A tryptophan on a short strand, with prolines close by on either side, was the most distinctive residue of this site on a bacterial glyoxalase-like domain-containing protein. The binder was an antibody Fv, altered by one or two mutations at a time. All structures and binding outcomes described here were computational predictions, and none was measured.

Target sequence: MTDSPQPARKPNPARAGVLFYAKDPARLSAFYERILGATVLHADADHRVLKSADTQLIIHAIPEQYSRDIVIASPPKAREEQAIKPFFTVASLEDAERAAEQCGGRAAGPVWPGPGMRVRNFCDPEGNIVHLREMLPG

Starting design: VH: QVQLQQSGPRLVRPSQTLSLTCAISGDSITNKKSVWNWIRQSPSRGLEWLGYTYYNREWYNDYAVSVKSRITVNPDTSRNQFTLQLNSVTPEDTALYYCARIRFPLPFDYWGQGTLVTVSS VL: QSALTQPASVSGSPGQSITISCTGTSSDIGGNDYVSWYQQHPDKAPKVLLYYVNKRPSGVSSRFSGSKSGNTASLTISGLQAEDQADYHCSSLYMYHMFVFGGGTKLTVL

This is the structural model for those sequences.
């Protein structure tokens, strides 16, 4: 009896995460893959599961019957009344800006100083505002 | 040395548009370390931040929620100045208006001389 | 009503120390260190005294000091002088995209 190789065990999922509903899940996934250096844990027709250093992201398609009437501006318009603003840590805010532009997003304001960090709001390709931060040495 | 010189009318009638200009010397409106703001002051509300314009490869704006539907802050790079436009004013908009710079890491480090705007019939 | 709470007035005698408080929330004072204080004499624009909670710009006397604990920032003026009679305003970055101010504190030097 020959044993088959066991599939590699995936890392334990993060204890917290963010779920995004998206009109274009592939484009939104590409944005966060680039910005966060995230890896794809799972992908199918309806959703992608990404893992960044700190969190998991789920990007789920809006069902077509609801999404067909949604128009996403280019460049994206920021949602004005978000009740939730996710934050993520990145290695470089400047590199994140360039990567965002390549993936259909953009920065959404100046770089602000924070405690031991630099902080900047970004607009993803679907208009969600996210908070990116770069930790300073020391 | 940086100077911010304000100009604009001091009396505006209700429902009209308040328009003020801030001319910059000693810095550039396109300096990516500088954020160009409008702030107003009244006895009832004290200092109230209104909004900014900011350049870093593109122009960015943000505005206080209380005025967001009525305000525009526009840069003019050719004259190195920026403007406040506040539409549909009421007597509640009567205030002393300042322009001010944020130059990282300092917050509002240089202020204009102030313009007292009265909204009255 | 201002987003940050300051006492309306404080007073002190020359040579004394006084403290002015500024209370906000975890969305501003409690959420970041971009907290600043401004001195405003009558008919003048505000002048920055402190930034980053406790840092003094060049030219600001060491008699001015700042601190923060939780959602409350404090300005302390030691060795009070007649010229310190002015209005004092605190400010913080709110949710990392907007600015909020306190209602201001009138300091009277007796």
């Amino acid at each position: 009896m020959t044993d088959s190789p066991q599939p590699a065990r995936k890392p334990n999922p993060a204890r917290a995460g963010v779920l995004f509903y998206a009109k274009d899940p592939a484009r939104l996934s590409a944005f966060y893959e680039r910005i966060l250096g995230a890896t794809v844990l799972h992908a199918d027709a309806d959703h992608r599961v990404l893992k960044s250093a700190d969190t998991q992201l789920i990007i789920h398609a809006i069902p077509e019957q609801y999404s067909r009437d949604i128009v996403i501006a280019s460049p994206p318009k920021a949602r004005e009344e978000q009740a939730i603003k996710p934050f993520f840590t990145v290695a470089s805010l400047e590199d994140a800006e360039r990567a965002a532009e390549q993936c259909g997003g953009r920065a959404a304001g100046p770089v602000w100083p924070g405690p031991g960090m630099r902080v900047r709001n970004f607009c993803d390709p679907e208009g969600n505002i996210v908070h990116l931060r770069e930790m300073l040495p020391g | 040395q940086v100077q911010l010189q304000q100009s604009g009318p001091r009396l505006v009638r209700p429902s009209q548009t308040l328009s003020l200009t801030c001319a910059i010397s000693g810095d550039s409106i396109t300096n990516k370390k500088s954020v160009w703001n409008w702030i107003r002051q009244s006895p009832s509300r004290g200092l109230e931040w209104l909004g900014y314009t900011y350049y870093n490869r593109e122009w960015y704006n943000d505005y206080a929620v209380s005025v967001k539907s009525r305000i525009t802050v526009n840069p003019d790079t050719s004259r190195n100045q920026f403007t406040l436009q506040l539409n549909s004013v009421t007597p509640e908009d009567t205030a002393l208006y300042y322009c001010a710079r944020i130059r990282f890491p300092l917050p509002f480090d240089y202020w204009g001389q102030g313009t007292l705007v009265t909204v009255s019939s | 009503q201002s987003a940050l709470t300051q006492p309306a007035s404080v007073s002190g005698s020359p040579g004394q120390s006084i403290t002015i408080s500024c209370t906000g929330t975890s969305s501003d004072i409690g959420g970041n260190d971009y907290v600043s204080w401004y001195q405003q004499h009558p008919d003048k624009a505000p002048k920055v005294l402190l930034y980053y909670v406790n840092k003094r710009p060049s030219g600001v006397s060491s008699r001015f000091s700042g601190s923060k604990s939780g959602n409350t920032a404090s300005l302390t003026i030691s060795g009070l002088q007649a010229e310190d009679q002015a209005d004092y305003h605190c400010s913080s970055l709110y949710m990392y995209h907007m600015f909020v101010f306190g209602g201001g504190t009138k300091l009277t030097v007796l």

Antibody residues carry the prefix H: for the heavy chain or L: for the light chain, and target residues have no prefix. Numbering is sequential along each chain and follows no antibody scheme. The tryptophan, W112, lay in a stretch from A107 to P115 that was rich in small residues and prolines. Aromatic side chains from both antibody chains lay along it, while charged residues of CDR-H2 faced R106 and the helical glutamates E97 and E101. Each mutant was compared with the parent, meaning the best design up to that point.

The first mutant combined H:Y54->K and H:Y60->L in CDR-H2. H:Y54 had rested on G109 and P110, and H:Y60 on A107, A108 and G109. The mutant scored far below the parent and was dropped. It could not be placed reliably on the target, so its contacts were unknown. Flat rings can lie close against the backbone that alanine and glycine leave exposed, and losing two may have been costly, but the mutations could not be judged separately.

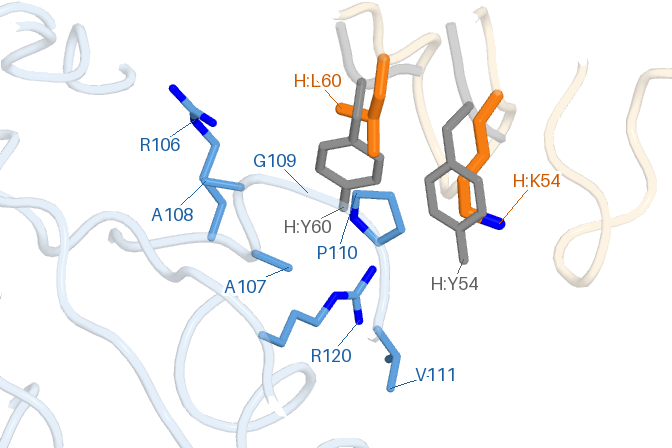
H:Y54->K and H:Y60->L beside target residues R106 to V111 and R120, with old side chains in gray, new ones in orange and the target's residues in blue. These views use one predicted model apiece and draw its polar contacts as dashes; a bond that most other predictions lack is treated as absent in the text.

L:N32->H changed a CDR-L1 asparagine that had only grazed P115. The calculation disfavored it, and the asparagine stayed. No dependable pose emerged. The larger histidine may have fitted the loop poorly, although so faint an original contact did not explain the loss.

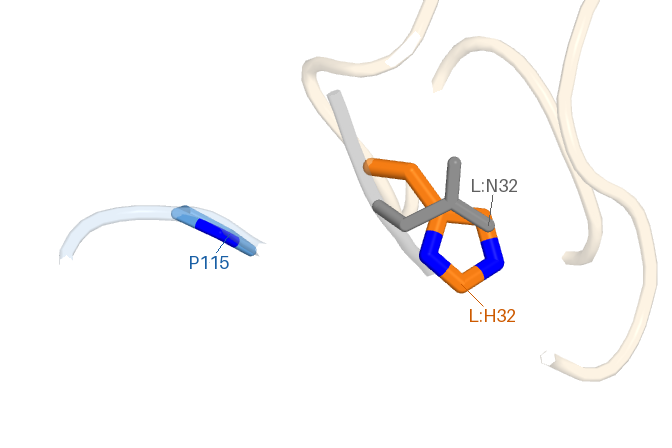
L:N32->H next to target residue P115.

H:Y52->L was paired with H:Y60->D, both in CDR-H2. H:Y52 had leaned on P110 and W112, while H:Y60 had covered A107 to G109. This mutant scored about level with the parent, which was retained. The leucine reached W112 but not P110. The aspartate formed a salt bridge with R106, touched A108 and hydrogen-bonded to the G109 backbone. Among other shifts, H:N56 gained a hydrogen bond to E97 as H:R57 lost its salt bridge there. New polar contacts may have offset reduced packing, so the level result did not show that either mutation was harmless alone.

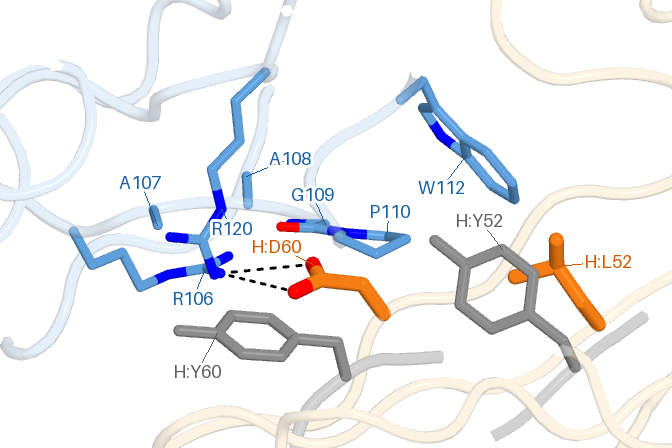
H:Y52->L and H:Y60->D with target residues R106 to P110, W112 and R120.

H:Y52->I, made alone, replaced the same ring over P110 and W112 with a different aliphatic side chain. By the model, the mutant was far less likely to bind, and it was discarded. Its position on the target was uncertain. Isoleucine branches next to the backbone and lacks a flat face, so it probably could neither cover the proline as tyrosine had nor reach the tryptophan as leucine had.

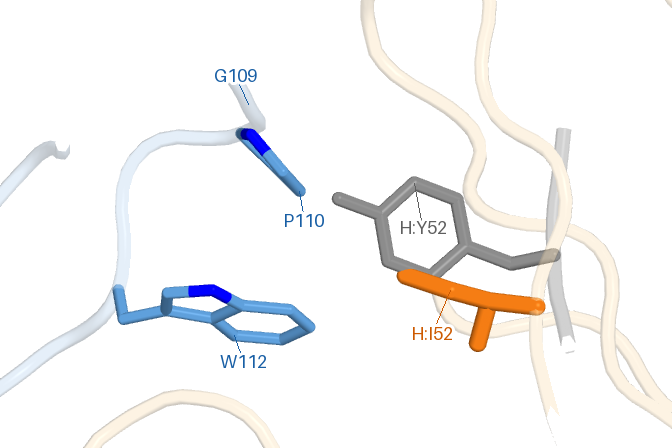
H:Y52->I facing target residues G109, P110 and W112.

H:R57->K kept the positive charge of a CDR-H2 residue that had made salt bridges to E97 and E101. Predicted affinity was essentially unchanged, and the parent stood. The lysine merely brushed E97. Since both bridges vanished at no evident cost, they probably contributed little, as is common for ion pairs exposed to water.

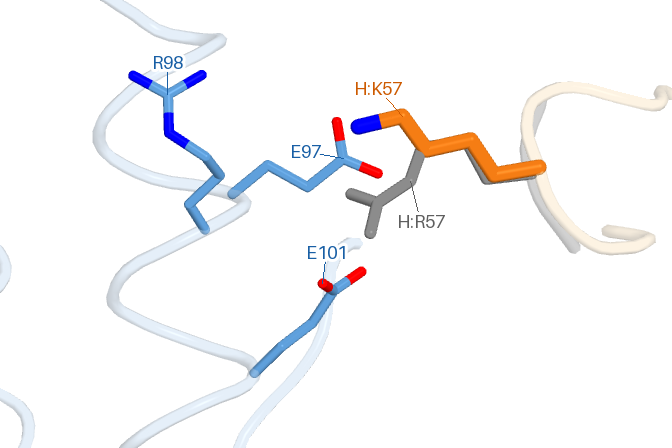
H:R57->K near target residues E97, R98 and E101.

Another mutant joined H:V35->F in CDR-H1 with H:R57->N. The valine had been in marginal contact with P110, and the arginine had paired with the two glutamates. The calculation strongly disfavored the combination, and it was set aside. There was no trustworthy pose to inspect. Because the salt bridges had seemed dispensable, crowding by the bulky phenylalanine was a plausible cause, though neither mutation was tested alone.

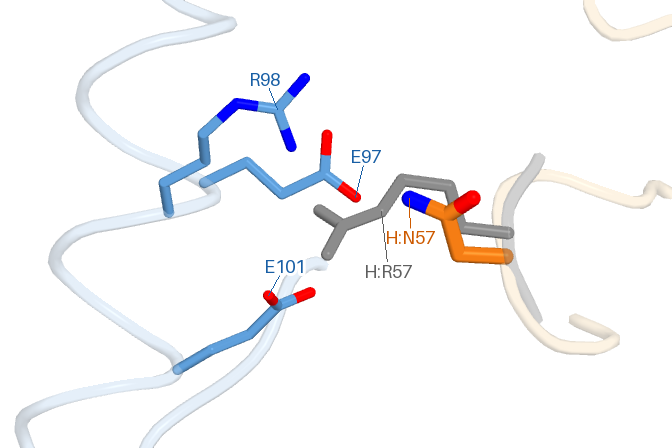
H:R57->N, with the mutant laid onto the parent's pose, near target residues E97, R98 and E101.

In CDR-H3, H:I102->F replaced an isoleucine that had scarcely reached W112. The mutant scored far above the parent and became the new parent. The phenylalanine packed against both W112 and P113, probably filling space that isoleucine had left open. An aromatic ring suits such a pair, since it can meet both the indole of tryptophan and the ring hydrogens of proline. Contacts also shifted in CDR-H2: H:Y54 gained a hydrogen bond to R120 and H:N56 one to E97, while H:R57 settled against E101 and lost its bridge to E97, and H:Y60 left A107. Some of the benefit may therefore have come from a reseating of the wider interface.

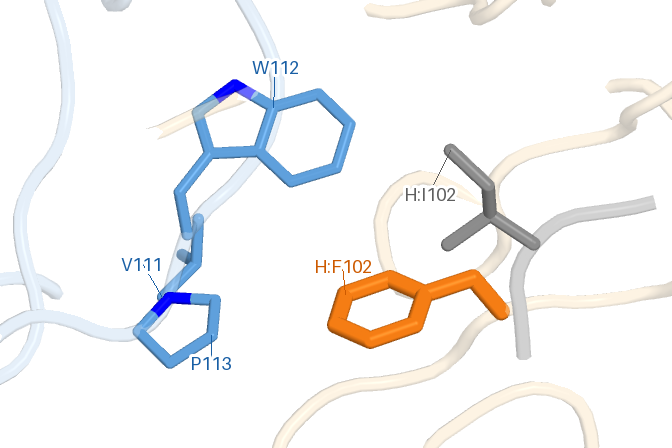
H:I102->F beside target residues V111, W112 and P113.

With H:F102 in place, H:Y52->L was combined with L:Y34->F in CDR-L1. The heavy-chain tyrosine had contacted P110 and W112, and the light-chain tyrosine P113. The pair was expected to reduce affinity and was not kept. Leucine again held W112 and gave up P110, whereas L:F34 stayed on P113. Nearby, L:N32 took the place of L:D33 against P115, and L:Y52 lost a hydrogen bond to the M117 backbone. Uncovering P110 was one likely cost, though this mutant alone could not establish it.

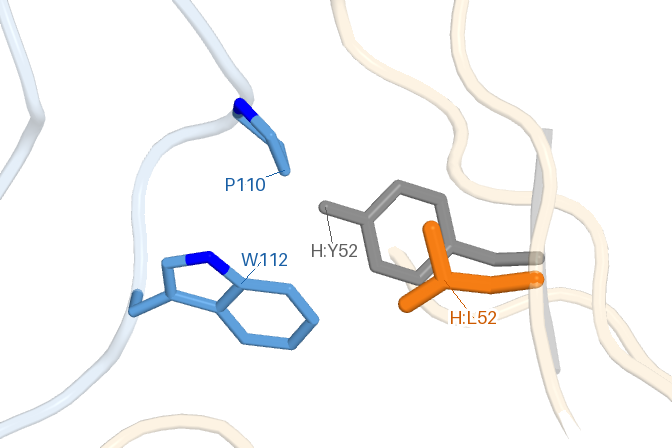
H:Y52->L with target residues P110 and W112.

L:Y34->F was then made by itself, removing only the hydroxyl from the ring that lay on P113. The calculation showed no real preference, so the tyrosine remained. Phenylalanine made the same contact, suggesting that the ring mattered more than its hydroxyl. This also pointed to H:Y52->L as the main liability in the preceding pair, and supported the idea that H:Y60->D had compensated for it earlier.

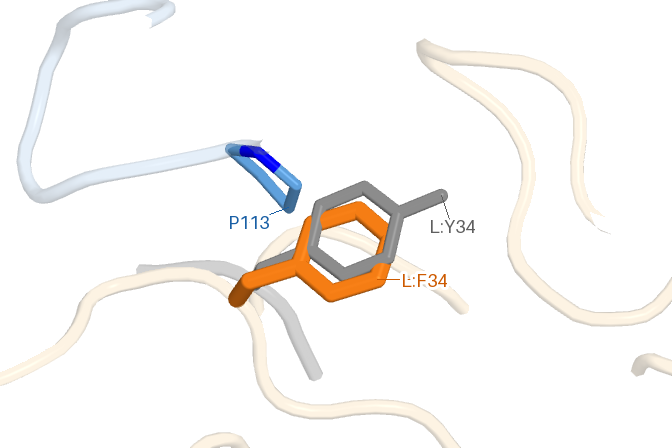
L:Y34->F against target residue P113.

H:F104->V in CDR-H3 came together with L:G31->A in CDR-L1. In this parent H:F104 had spanned V111, W112, P113, R118 and L136, while L:G31 had only skimmed P115. The mutant was much less likely to bind, by the model, and went no further. No reliable complex was predicted. Valine was probably too small to cover so broad a patch, but replacing a glycine can also strain a loop, and the two effects could not be separated.

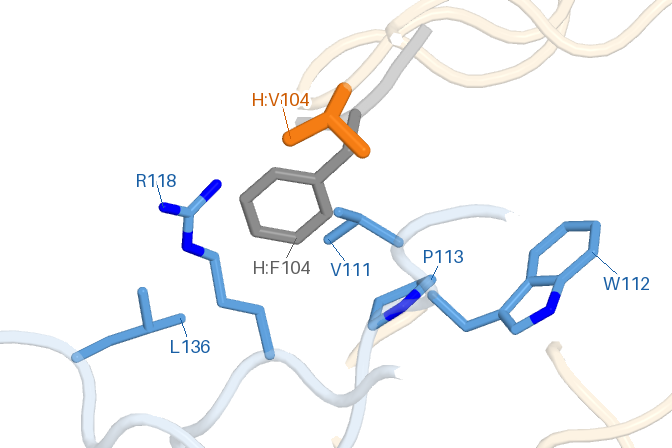
H:F104->V, with the mutant laid onto the parent's pose, among target residues V111, W112, P113, R118 and L136.

The next mutant carried H:Y54->R and, in CDR-L3, L:L93->Y. H:Y54 had lain over G109 and P110 and hydrogen-bonded to R120, and L:L93 had touched P113. It scored far below the parent, and neither mutation was adopted. Without a credible pose, the reasons were conjectural: arginine would have brought positive charge toward R120, and tyrosine might have crowded P113, which already had several rings around it.

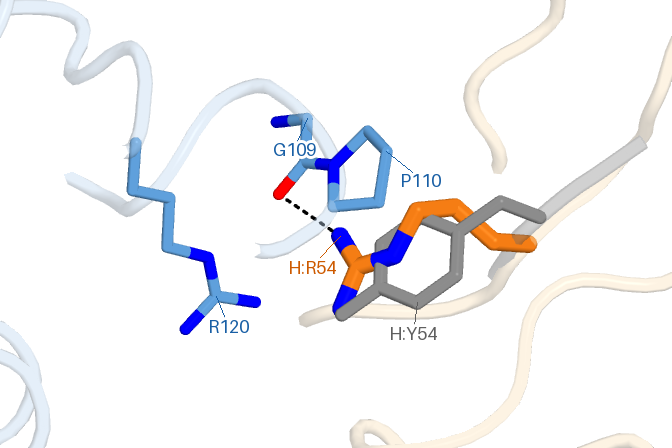
H:Y54->R near target residues G109, P110 and R120.

H:Y54->L was tried alongside L:Y34->F, altering the tyrosine at G109, P110 and R120 and the one at P113. A large reduction in affinity was expected, and the parent was kept. Both new side chains retained their packing partners, but the hydrogen bond to R120 was gone, as was the one from L:Y52 to the M117 backbone. Since L:Y34->F had been neutral alone, H:Y54->L was the likely cause. Hydrophobic contact was apparently insufficient at this position, where tyrosine offered both a flat face and a polar tip.

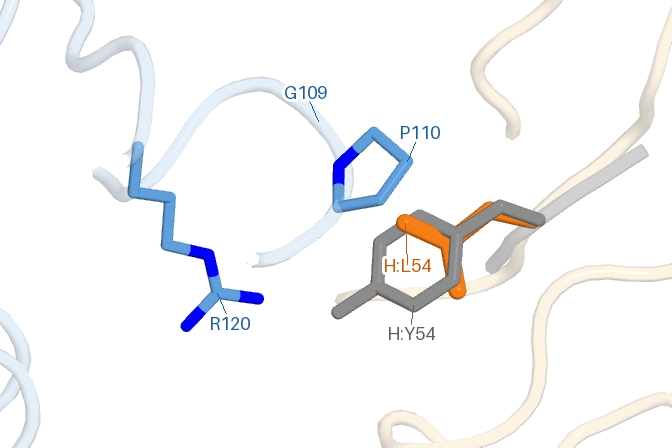
H:Y54->L over target residues G109 and P110, with R120 alongside.

H:E58->W put a large aromatic group in place of the CDR-H2 glutamate that had formed a salt bridge with R106. The mutant was disfavored by the calculation and dropped. Tryptophan packed against R106 and P75, while the bridge disappeared and H:R57 lost its packing on E101. Charge pairing with R106 seemed to be worth more than the added surface.

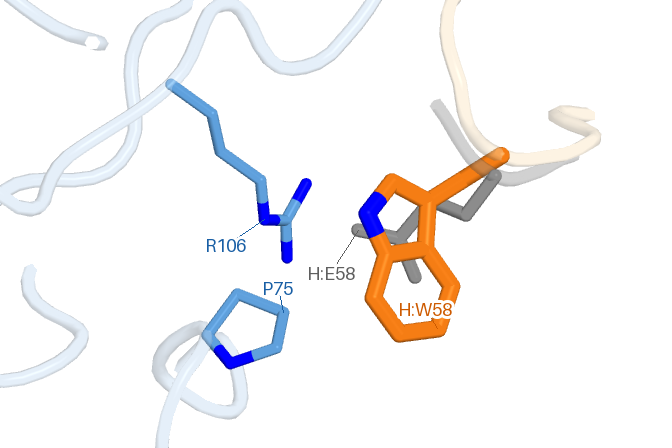
H:E58->W with target residues P75 and R106.

H:K32->S in CDR-H1 was combined with H:Y54->K. H:K32 had formed a salt bridge with E97, and H:Y54 had engaged G109, P110 and R120. By the model, binding became far less likely, and the parent stood. The mutant had no well-defined pose. The lost lysine may have contributed, but this was again a steep fall with H:Y54 replaced, and its recurrence with different partner mutations implicated the tyrosine.

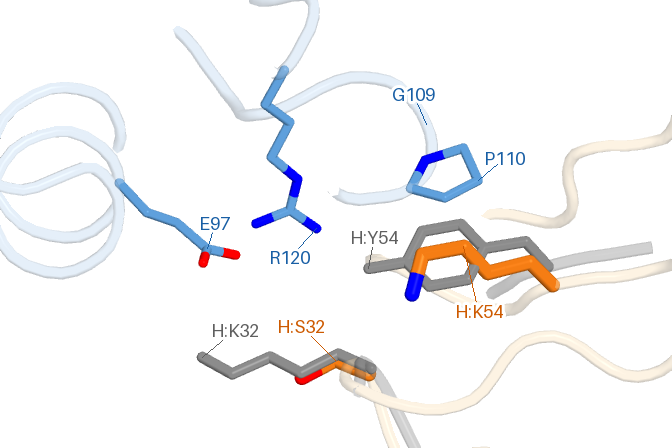
H:K32->S and H:Y54->K with target residues E97, G109, P110 and R120.

L:F99->L exchanged a CDR-L3 ring that had pressed against W112 for a smaller hydrophobic side chain. The mutant scored below the parent and was not carried forward. Leucine made no lasting contact with the target, although L:N32 gained packing on P115. The position probably needed the reach of phenylalanine to meet the tryptophan.

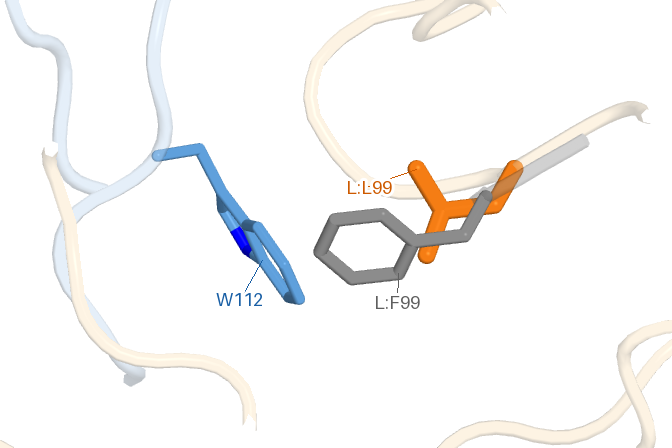
L:F99->L beside target residue W112.

L:D33->S shortened a CDR-L1 aspartate that had rested on P115 and hydrogen-bonded to the G116 backbone. The model found the mutant about as likely to bind as the parent, so the aspartate stayed. Serine kept only a glancing contact with P115. The contacts made by this side chain thus appeared to add little.

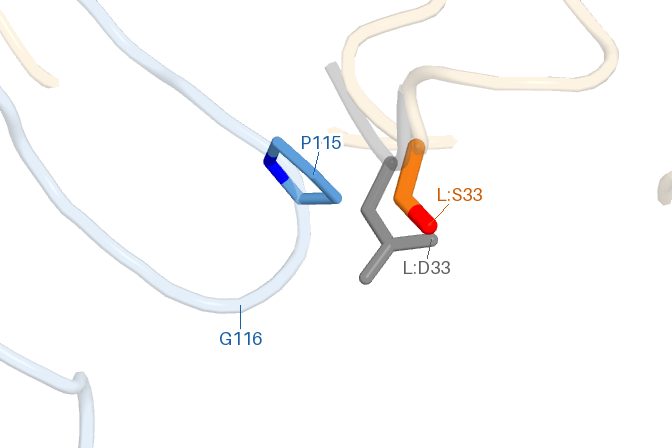
L:D33->S next to target residues P115 and G116.

H:R57->L was paired with L:Y96->R in CDR-L3. H:R57 had packed against E101 and formed a salt bridge with it, while L:Y96, in this parent, had made only faint contact with W112, P113 and P115. The calculation favored the mutant, and it became the parent. H:L57 lay against R106, L:R96 packed against H131, and H:N56 lost its hydrogen bond to E97. Leucine may have suited the aliphatic stem of R106, and the long, flexible arginine may have found a firmer seat than the tyrosine had. Neither mutation was isolated, so the gain belonged to the pair.

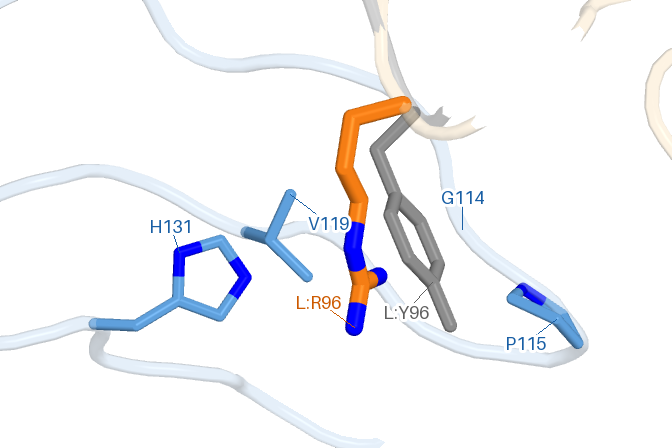
L:Y96->R among target residues G114, P115, V119 and H131.

That mutant was the best design overall, carrying H:I102->F, H:R57->L and L:Y96->R. It scored far above the starting design, and its interface was predicted with moderate confidence.

Final design: VH: QVQLQQSGPRLVRPSQTLSLTCAISGDSITNKKSVWNWIRQSPSRGLEWLGYTYYNLEWYNDYAVSVKSRITVNPDTSRNQFTLQLNSVTPEDTALYYCARFRFPLPFDYWGQGTLVTVSS VL: QSALTQPASVSGSPGQSITISCTGTSSDIGGNDYVSWYQQHPDKAPKVLLYYVNKRPSGVSSRFSGSKSGNTASLTISGLQAEDQADYHCSSLYMRHMFVFGGGTKLTVL

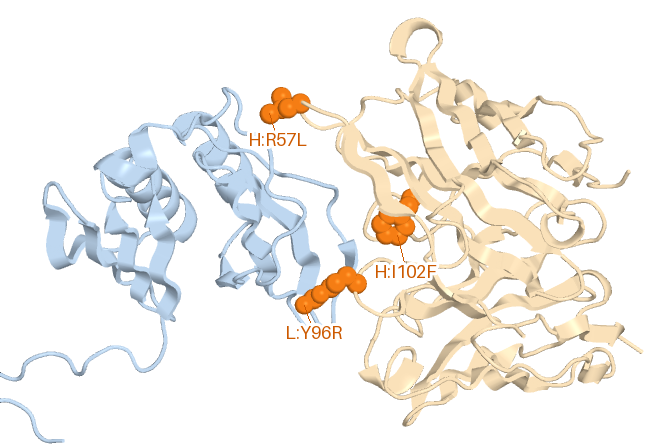
The whole final complex, with the target in pale blue, the binder in pale orange and the side chains that differ from the start as orange spheres.

Above all, the predictions favored aromatic rings around the target's P110, W112 and P113. Phenylalanine at H:102 gave the only gain traced to a single mutation. Tyrosine at H:52 and phenylalanine at L:99 were preferred to the aliphatic replacements tried alone, and H:F104 covered a broad patch, although it was tested only in a pair. At L:34, tyrosine and phenylalanine served equally. Position H:54 appeared to need tyrosine, with its ring over G109 and P110 and its hydrogen bond to R120.

Around that core, the predictions favored glutamate at H:58 opposite R106, and leucine at H:57 together with arginine at L:96. The salt bridges from H:57 to the helix and the contacts of L:D33 seemed expendable. The changes to avoid, by the model, were trading core rings for aliphatic side chains, placing leucine or a positive charge at H:54, giving up the R106 salt bridge for bulk, and putting histidine at L:32.